The target is a glutamine amidotransferase domain-containing protein from Phycisphaerae.

Target sequence: MATILVLQHSKVGAGRLGATLRDHAFTLDIRKVAIPVEQGGDPMPDSLDGYQGVLLLGGPAYPDQNDDWILKELDLIKEAHAKELPLIGICLGHQLIARALGGEVAKMDKPEWGFETVELTVPGQIDSSLGGIPWSCPQFQSHTYEVTTPPPGAVVLAKNDNCGVQIFRAGQRTFGFQFHFEADGTMLEFFEKTDADLMAEAGITSSHFRAQTIEHYDMFARVADRLCVNLVTYAFPFSSLTHA

Starting minibinder, the first template: MKTTREEMEDKAREMIAFILRFDLSQFSSEEEFIRFVEEQFDLFLSPFDPTDPDYIRLKKAILLRLRVYFRKFR

Here is the predicted structure of the unmutated complex.
Amino acid sequence: MATILVLQHSKVGAGRLGATLRDHAFTLDIRKVAIPVEQGGDPMPDSLDGYQGVLLLGGPAYPDQNDDWILKELDLIKEAHAKELPLIGICLGHQLIARALGGEVAKMDKPEWGFETVELTVPGQIDSSLGGIPWSCPQFQSHTYEVTTPPPGAVVLAKNDNCGVQIFRAGQRTFGFQFHFEADGTMLEFFEKTDADLMAEAGITSSHFRAQTIEHYDMFARVADRLCVNLVTYAFPFSSLTHA
Amino acid sequence: MKTTREEMEDKAREMIAFILRFDLSQFSSEEEFIRFVEEQFDLFLSPFDPTDPDYIRLKKAILLRLRVYFRKFR
Repeated sequence: MATILVLQHSKVGAGRLGATLRDHAFTLDIRKVAIPVEQGGDPMPDSLDGYQGVLLLGGPAYPDQNDDWILKELDLIKEAHAKELPLIGICLGHQLIARALGGEVAKMDKPEWGFETVELTVPGQIDSSLGGIPWSCPQFQSHTYEVTTPPPGAVVLAKNDNCGVQIFRAGQRTFGFQFHFEADGTMLEFFEKTDADLMAEAGITSSHFRAQTIEHYDMFARVADRLCVNLVTYAFPFSSLTHA
Repeated sequence: MKTTREEMEDKAREMIAFILRFDLSQFSSEEEFIRFVEEQFDLFLSPFDPTDPDYIRLKKAILLRLRVYFRKFR
């Protein structure tokens, strides 16, 4: 039995990536770590013993805060990376991986929200994990912070005009993604309902976003699904399927 | 220092990176694709003993995983 630790930082779950992991016979241990335990949250694990990978989701917290759960998460990130476990961070999780591993994060002058083009760098075009991924595609963005310096030795695999580090890989099995490839249509509706202030700061109306969705959702979804399968097939352990 | 099992898995990942670049329309059936994967596995893992229980288990796991991949993206 192969178990993936999922650190959930909001009501937003693992989406397409969680579904892909389950399709590949992984069990998900989902922990709501940004909510105090006395308010129905889940405790942070003491160690990664018994986990075969780690997924860090997005959330409203700022990656430069020093709340107790953030500091504990930074320690687990270091453990996962040192053990060469597959480790994937999305949005806030991407930023926390960069911070934990010696990179830098900062608040942007203007948030990035909505469907935006993401372009693979030359290293991204040839990366082992990104076979079959288009060099330029729309992805869904919702963030006010960015990674300004990736971890030392990391390879930047994608960027755009708004954000210079859209994907990075550190070592062979640690990946950060600034955009929400995990989001399905229901999750996009949830973001639209909850992000009104962020949308206004980004200059995006609901009618504009709905037009973007009509134009881009199908390509976004196909690339997002391929990216999920690439990551799980390439980086995650095969033991979940042995003797099954 | 890597164990033999870890070295086998590293070679399997190299094979997967190679396979991910193929256009699946090149294969006329799932069976044809799986035979291709079996051939690549044997080539990429040629330094290892094919009677090793870990080799056998890894091959079985990869074939199952790549069947799911083919069915989804064919």

Every structure and binding effect here is computed; none is measured.

## Mutant 1

Could R13Y give the binder a tighter hold on the target?

Prediction: No, a far looser one. On binder helix 1, Arg13 hydrogen-bonds to the backbone of target Tyr234, Ala235 and Phe236 and rests against Tyr234 and Phe238. Losing those bonds may matter in this template, but the mutant cannot be placed reliably, so the cause is uncertain.

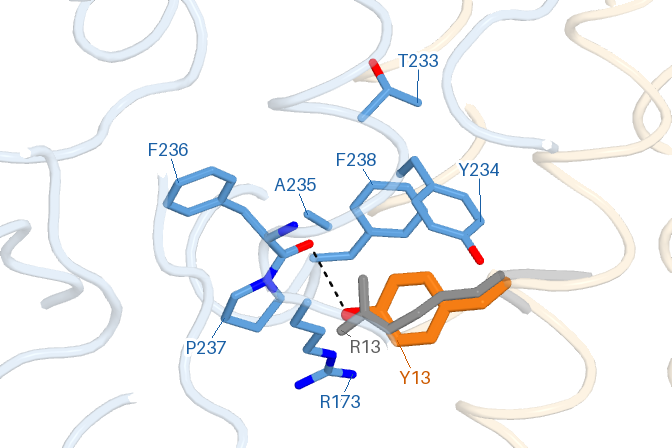
R13Y, old side chain gray and new orange, with target residues including Arg173, Tyr234 and Phe238 in blue. Throughout, dashed lines are the polar contacts of just the one model drawn; the discussion ignores those that don't recur across predictions.

## Mutant 2

What is the verdict on A12V/A61G?

Prediction: Strongly detrimental. Both binder alanines touch target Phe238, from helices 1 and 3, and the mutant has no dependable bound structure. Valine may crowd the ring, while glycine removes a methyl group and may loosen its helix. Either could be responsible.

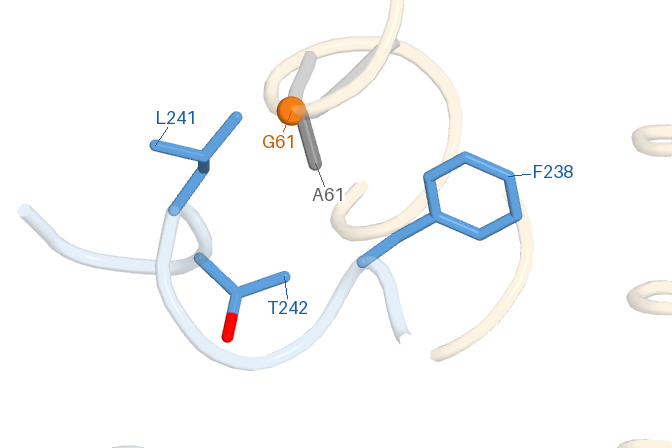
A61G, laid onto the earlier pose, near target Phe238, Leu241 and Thr242.

## Mutant 3

Would the binder bind better or worse after L66F/V68I?

Prediction: Better. On binder helix 3, Leu66 only grazes target Thr233, whereas Phe66 packs against it. Ile68 reaches target His24, where valine has no lasting contact. Binder Arg65 also gains a hydrogen bond to target Ser240, while binder Arg13 loses one to target Phe236. The larger hydrophobic side chains probably fill spare room, and both enter the template.

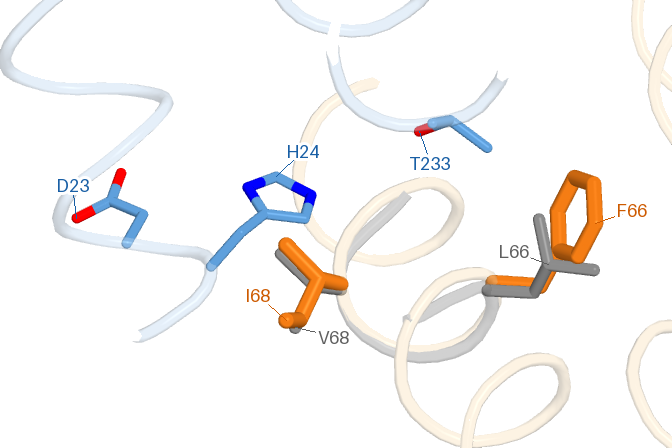
L66F/V68I with target Asp23, His24 and Thr233.

## Mutant 4

Is the expected effect of L58I on affinity enhancing, neutral or detrimental?

Prediction: Enhancing. Either side chain at this helix 3 position lies against target Phe238, but with isoleucine, binder Ala12 regains contact with the ring. Branching nearer the backbone may seat Phe238 more snugly. The template now includes Ile58.

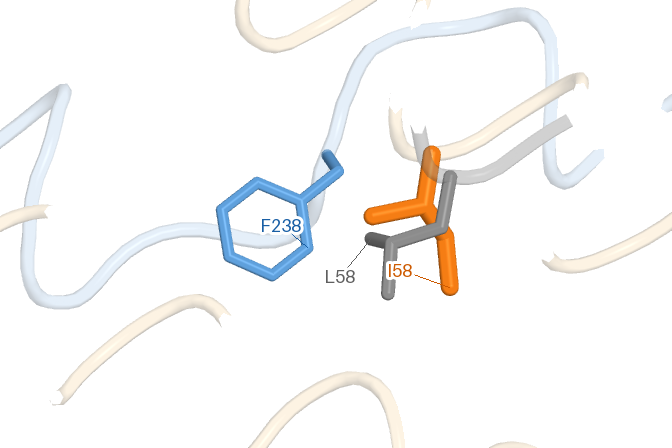
L58I beside target Phe238.

## Mutant 5

What should we expect of I16Y/I68L relative to the template?

Prediction: Binding is likely much impaired. On binder helix 1, Ile16 touches target Thr233, Tyr234 and Phe238; tyrosine meets Val229 and Thr233 but leaves both aromatic rings. Binder Leu68 gives up target His24 and merely brushes Asp23. Binder Ala61 also loses target Phe238, suggesting disturbed packing around that ring, though neither mutation is tested alone.

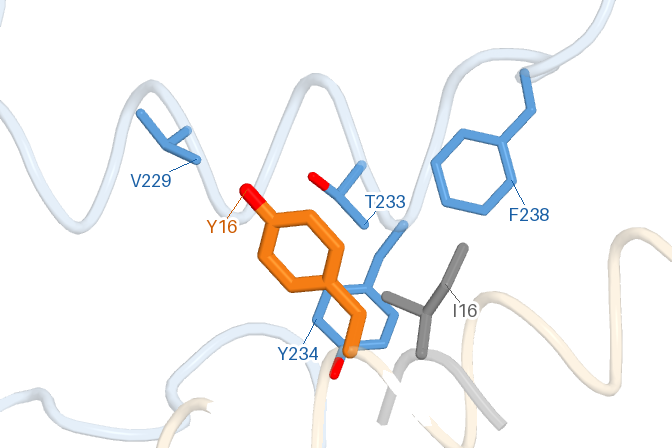
I16Y with target Val229, Thr233, Tyr234 and Phe238.

## Mutant 6

How should R13Y/L20D rank against the template?

Prediction: About level, so the template stays. Binder Tyr13 still touches target Tyr234 and Phe238, shedding both a backbone hydrogen bond and the like-charge approach to target Arg173. Further along helix 1, Asp20 trades leucine's packing against target Gly131 and Asn230 for a salt bridge with target Arg226, and the binder shifts.

R13Y alone fares badly in mutant 1. The salt bridge may compensate here, but the template has also changed since then.

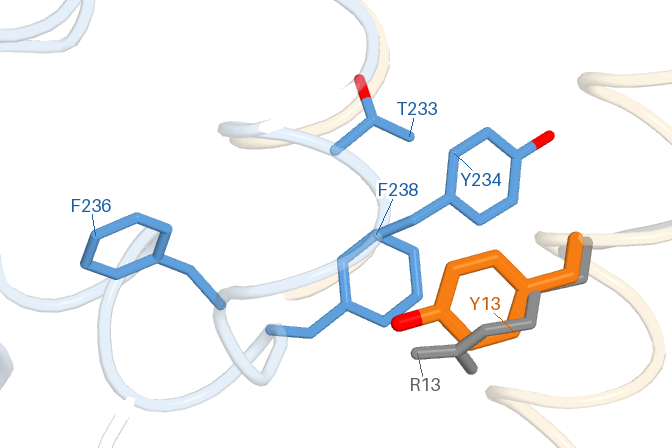
R13Y, with the old binder laid onto the new pose, near target Tyr234, Phe236 and Phe238.

## Mutant 7

Could A61S/Y69F tighten the binder's grip?

Prediction: Yes, a tighter grip. On binder helix 3, Ser61 keeps alanine's contact with target Phe238 and adds a hydrogen bond to the backbone of target Ser239. Binder Phe69 loses tyrosine's hydrogen bond to target Arg226 but still lies against Arg226 and Val229. The ring seems sufficient at 69, and a small hydroxyl plausibly helps at 61. Both mutations join the template.

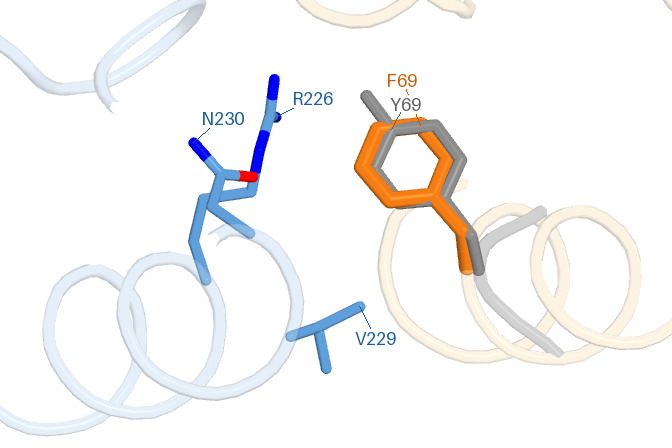
Y69F with target Arg226, Val229 and Asn230.

## Mutant 8

And the verdict on R57H/R65Y?

Prediction: Strongly detrimental. From binder helix 3, Arg65 hydrogen-bonds to the backbone of target Val232, Thr233, Phe236 and Pro237. Tyrosine bonds instead to target His24 and Thr233, and the binder moves. Binder His57 rests on target His243, where arginine skims Ser240. The likelier culprit is R65Y, since one hydroxyl cannot replace arginine's fan of hydrogen-bond donors.

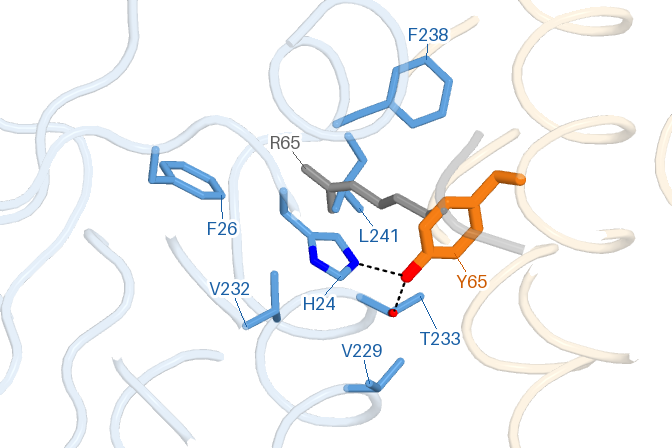
R65Y among target residues including His24, Val232, Thr233 and Phe238.

## Mutant 9

Would binding be better or worse after R57L?

Prediction: Neither, it should be similar. Binder Arg57 hardly reaches target Ser240, and leucine makes equally faint contact with Ser239. This position appears too peripheral for the swap to matter, and the template keeps arginine.

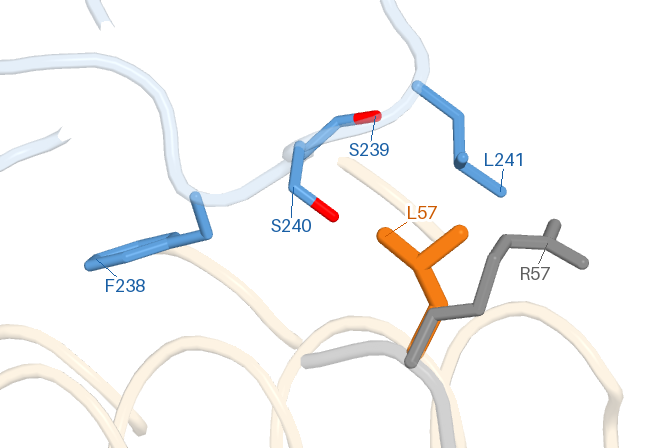
R57L near target Phe238, Ser239, Ser240 and Leu241.

## Mutant 10

How would you classify the computed effect of A12L on affinity?

Prediction: Severely detrimental. Leucine touches target Phe238 as alanine does, but binder Arg13, Ile58 and Ser61 all lose that ring. The extra bulk probably pushes Phe238 away from its other partners, which would also fit the valine in mutant 2.

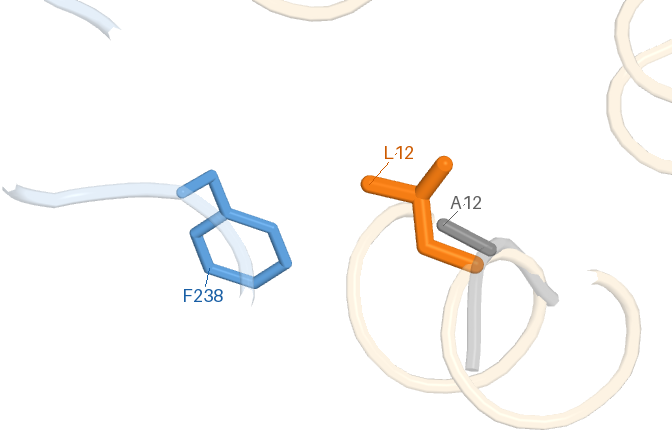
A12L beside target Phe238.

## Mutant 11

What outcome do you expect from L20G?

Prediction: Binding is likely far weaker than the template's. Binder Leu20 sits against target Gly131 and Asn230, and its backbone hydrogen-bonds to target Arg226. The mutant yields no trustworthy bound arrangement. Glycine offers neither leucine's packing nor aspartate's salt bridge, and it may destabilize helix 1.

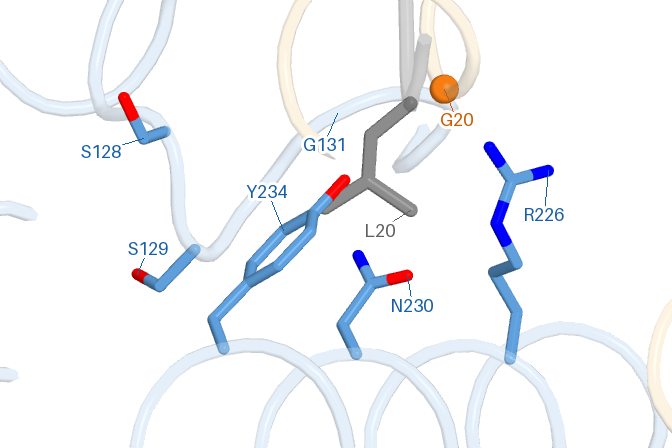
L20G with target residues including Gly131, Arg226 and Asn230.

## Mutant 12

Where does F69Y/F70W rank against the template?

Prediction: Below it. Binder Tyr69 keeps the ring's packing and restores the hydrogen bond to target Arg226. Neither side chain at neighboring position 70 engages the target steadily, and binder Arg13 loses touch with target Phe238. These contacts do not clearly explain the decline, but an added hydrogen bond evidently guarantees nothing.

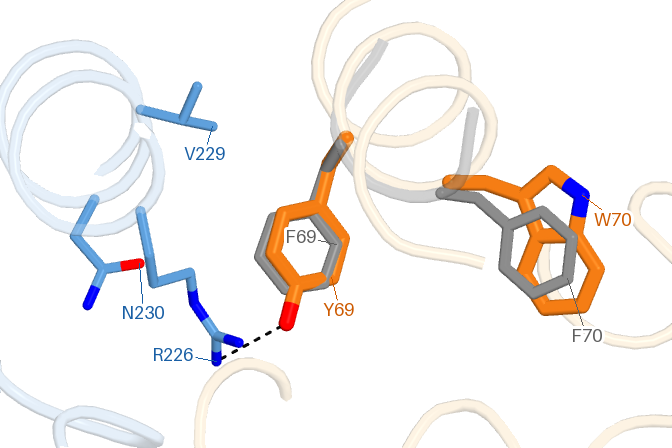
F69Y/F70W with target Arg226, Val229 and Asn230.

## Mutant 13

Could S61H/F66T give a firmer hold?

Prediction: No, a much looser one. Binder His61 exchanges serine's backbone bond to target Ser239 for one to Phe238, and also reaches Ser240 and Leu241. Binder Thr66 loses phenylalanine's contact with target Thr233. That lost packing may outweigh the additions, or histidine may fit awkwardly.

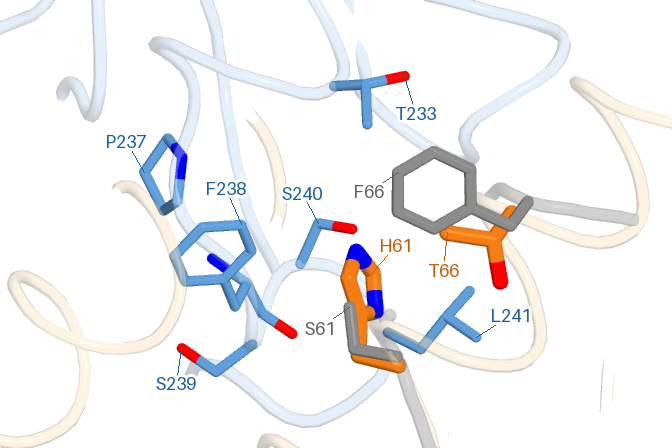
S61H/F66T with target residues including Thr233, Phe238, Ser240 and Leu241.

## Mutant 14

Your verdict on R57E/I68N?

Prediction: Detrimental. Binder Glu57 turns a glancing contact with target Ser240 into hydrogen bonds, but Asn68 loses isoleucine's packing against target His24. Binder Ser61 also leaves target Phe238, and binder Arg65 loses its bonds to target Val232 and Thr233. Gains at the rim apparently cannot repay these losses.

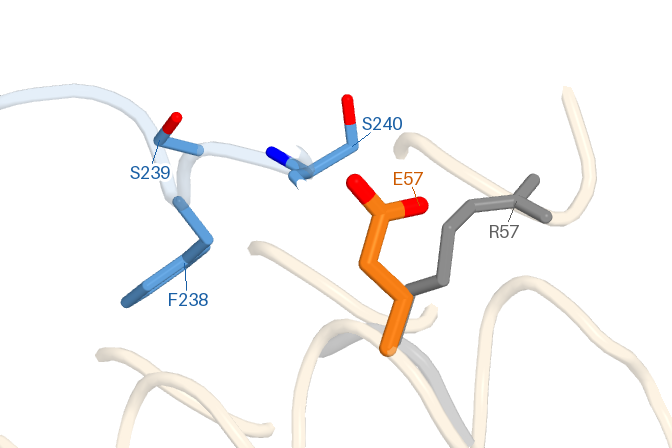
R57E with target Phe238, Ser239 and Ser240.

## Mutant 15

Would the binder do better or worse with R21S?

Prediction: Worse. From binder helix 1, Arg21 hydrogen-bonds to the backbone of target Gln125, Ile126 and Asp127 and leans on Ile126. Serine only grazes target Gly131 and is presumably too short to span the gap.

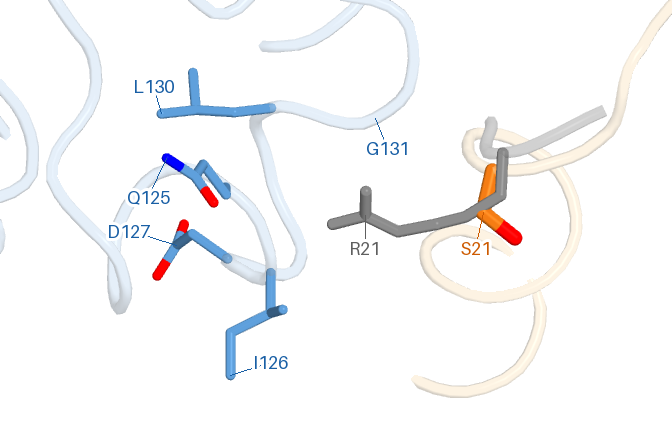
R21S with target residues including Gln125, Ile126, Asp127 and Gly131.

## What the target wants

The best design is mutant 7, which carries L58I/A61S/L66F/V68I/Y69F and is predicted to bind far better than the start, with a confidently modelled interface.

Final sequence: MKTTREEMEDKAREMIAFILRFDLSQFSSEEEFIRFVEEQFDLFLSPFDPTDPDYIRIKKSILLRFRIFFRKFR

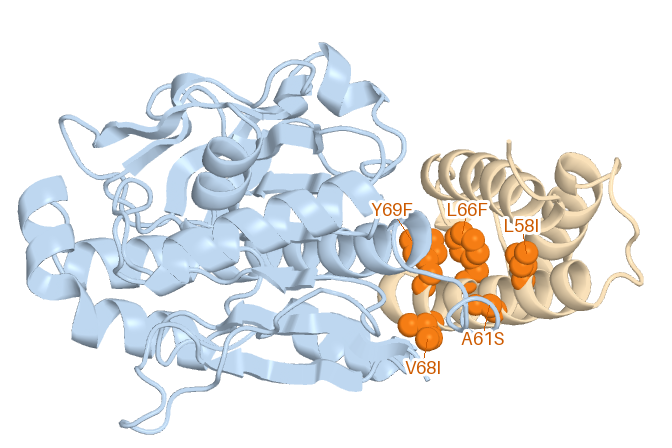
The final complex, target pale blue and binder pale orange, with side chains that differ from the start as orange spheres.

The predictions favor a close-fitting pocket for target Phe238, lined by a small Ala12, branched Ile16, Ile58 and Ile62, and a compact Ser61 on the binder. They favor arginine at binder positions 21 and 65, where it reaches the target's backbone. Binder Arg13 is the safer choice, though tyrosine is tolerated alongside Asp20.

Around that pocket, they favor hydrophobic packing: binder Leu20 against target Gly131 and Asn230, Phe66 against target Thr233, Ile68 against target His24, and Phe69 against target Arg226 and Val229. Several of these preferences rest on paired mutations.

They argue most directly against bulk at binder position 12, glycine at 20 and serine at 21. They also caution against gaining hydrogen bonds at the rim at the cost of the contacts around target Phe238.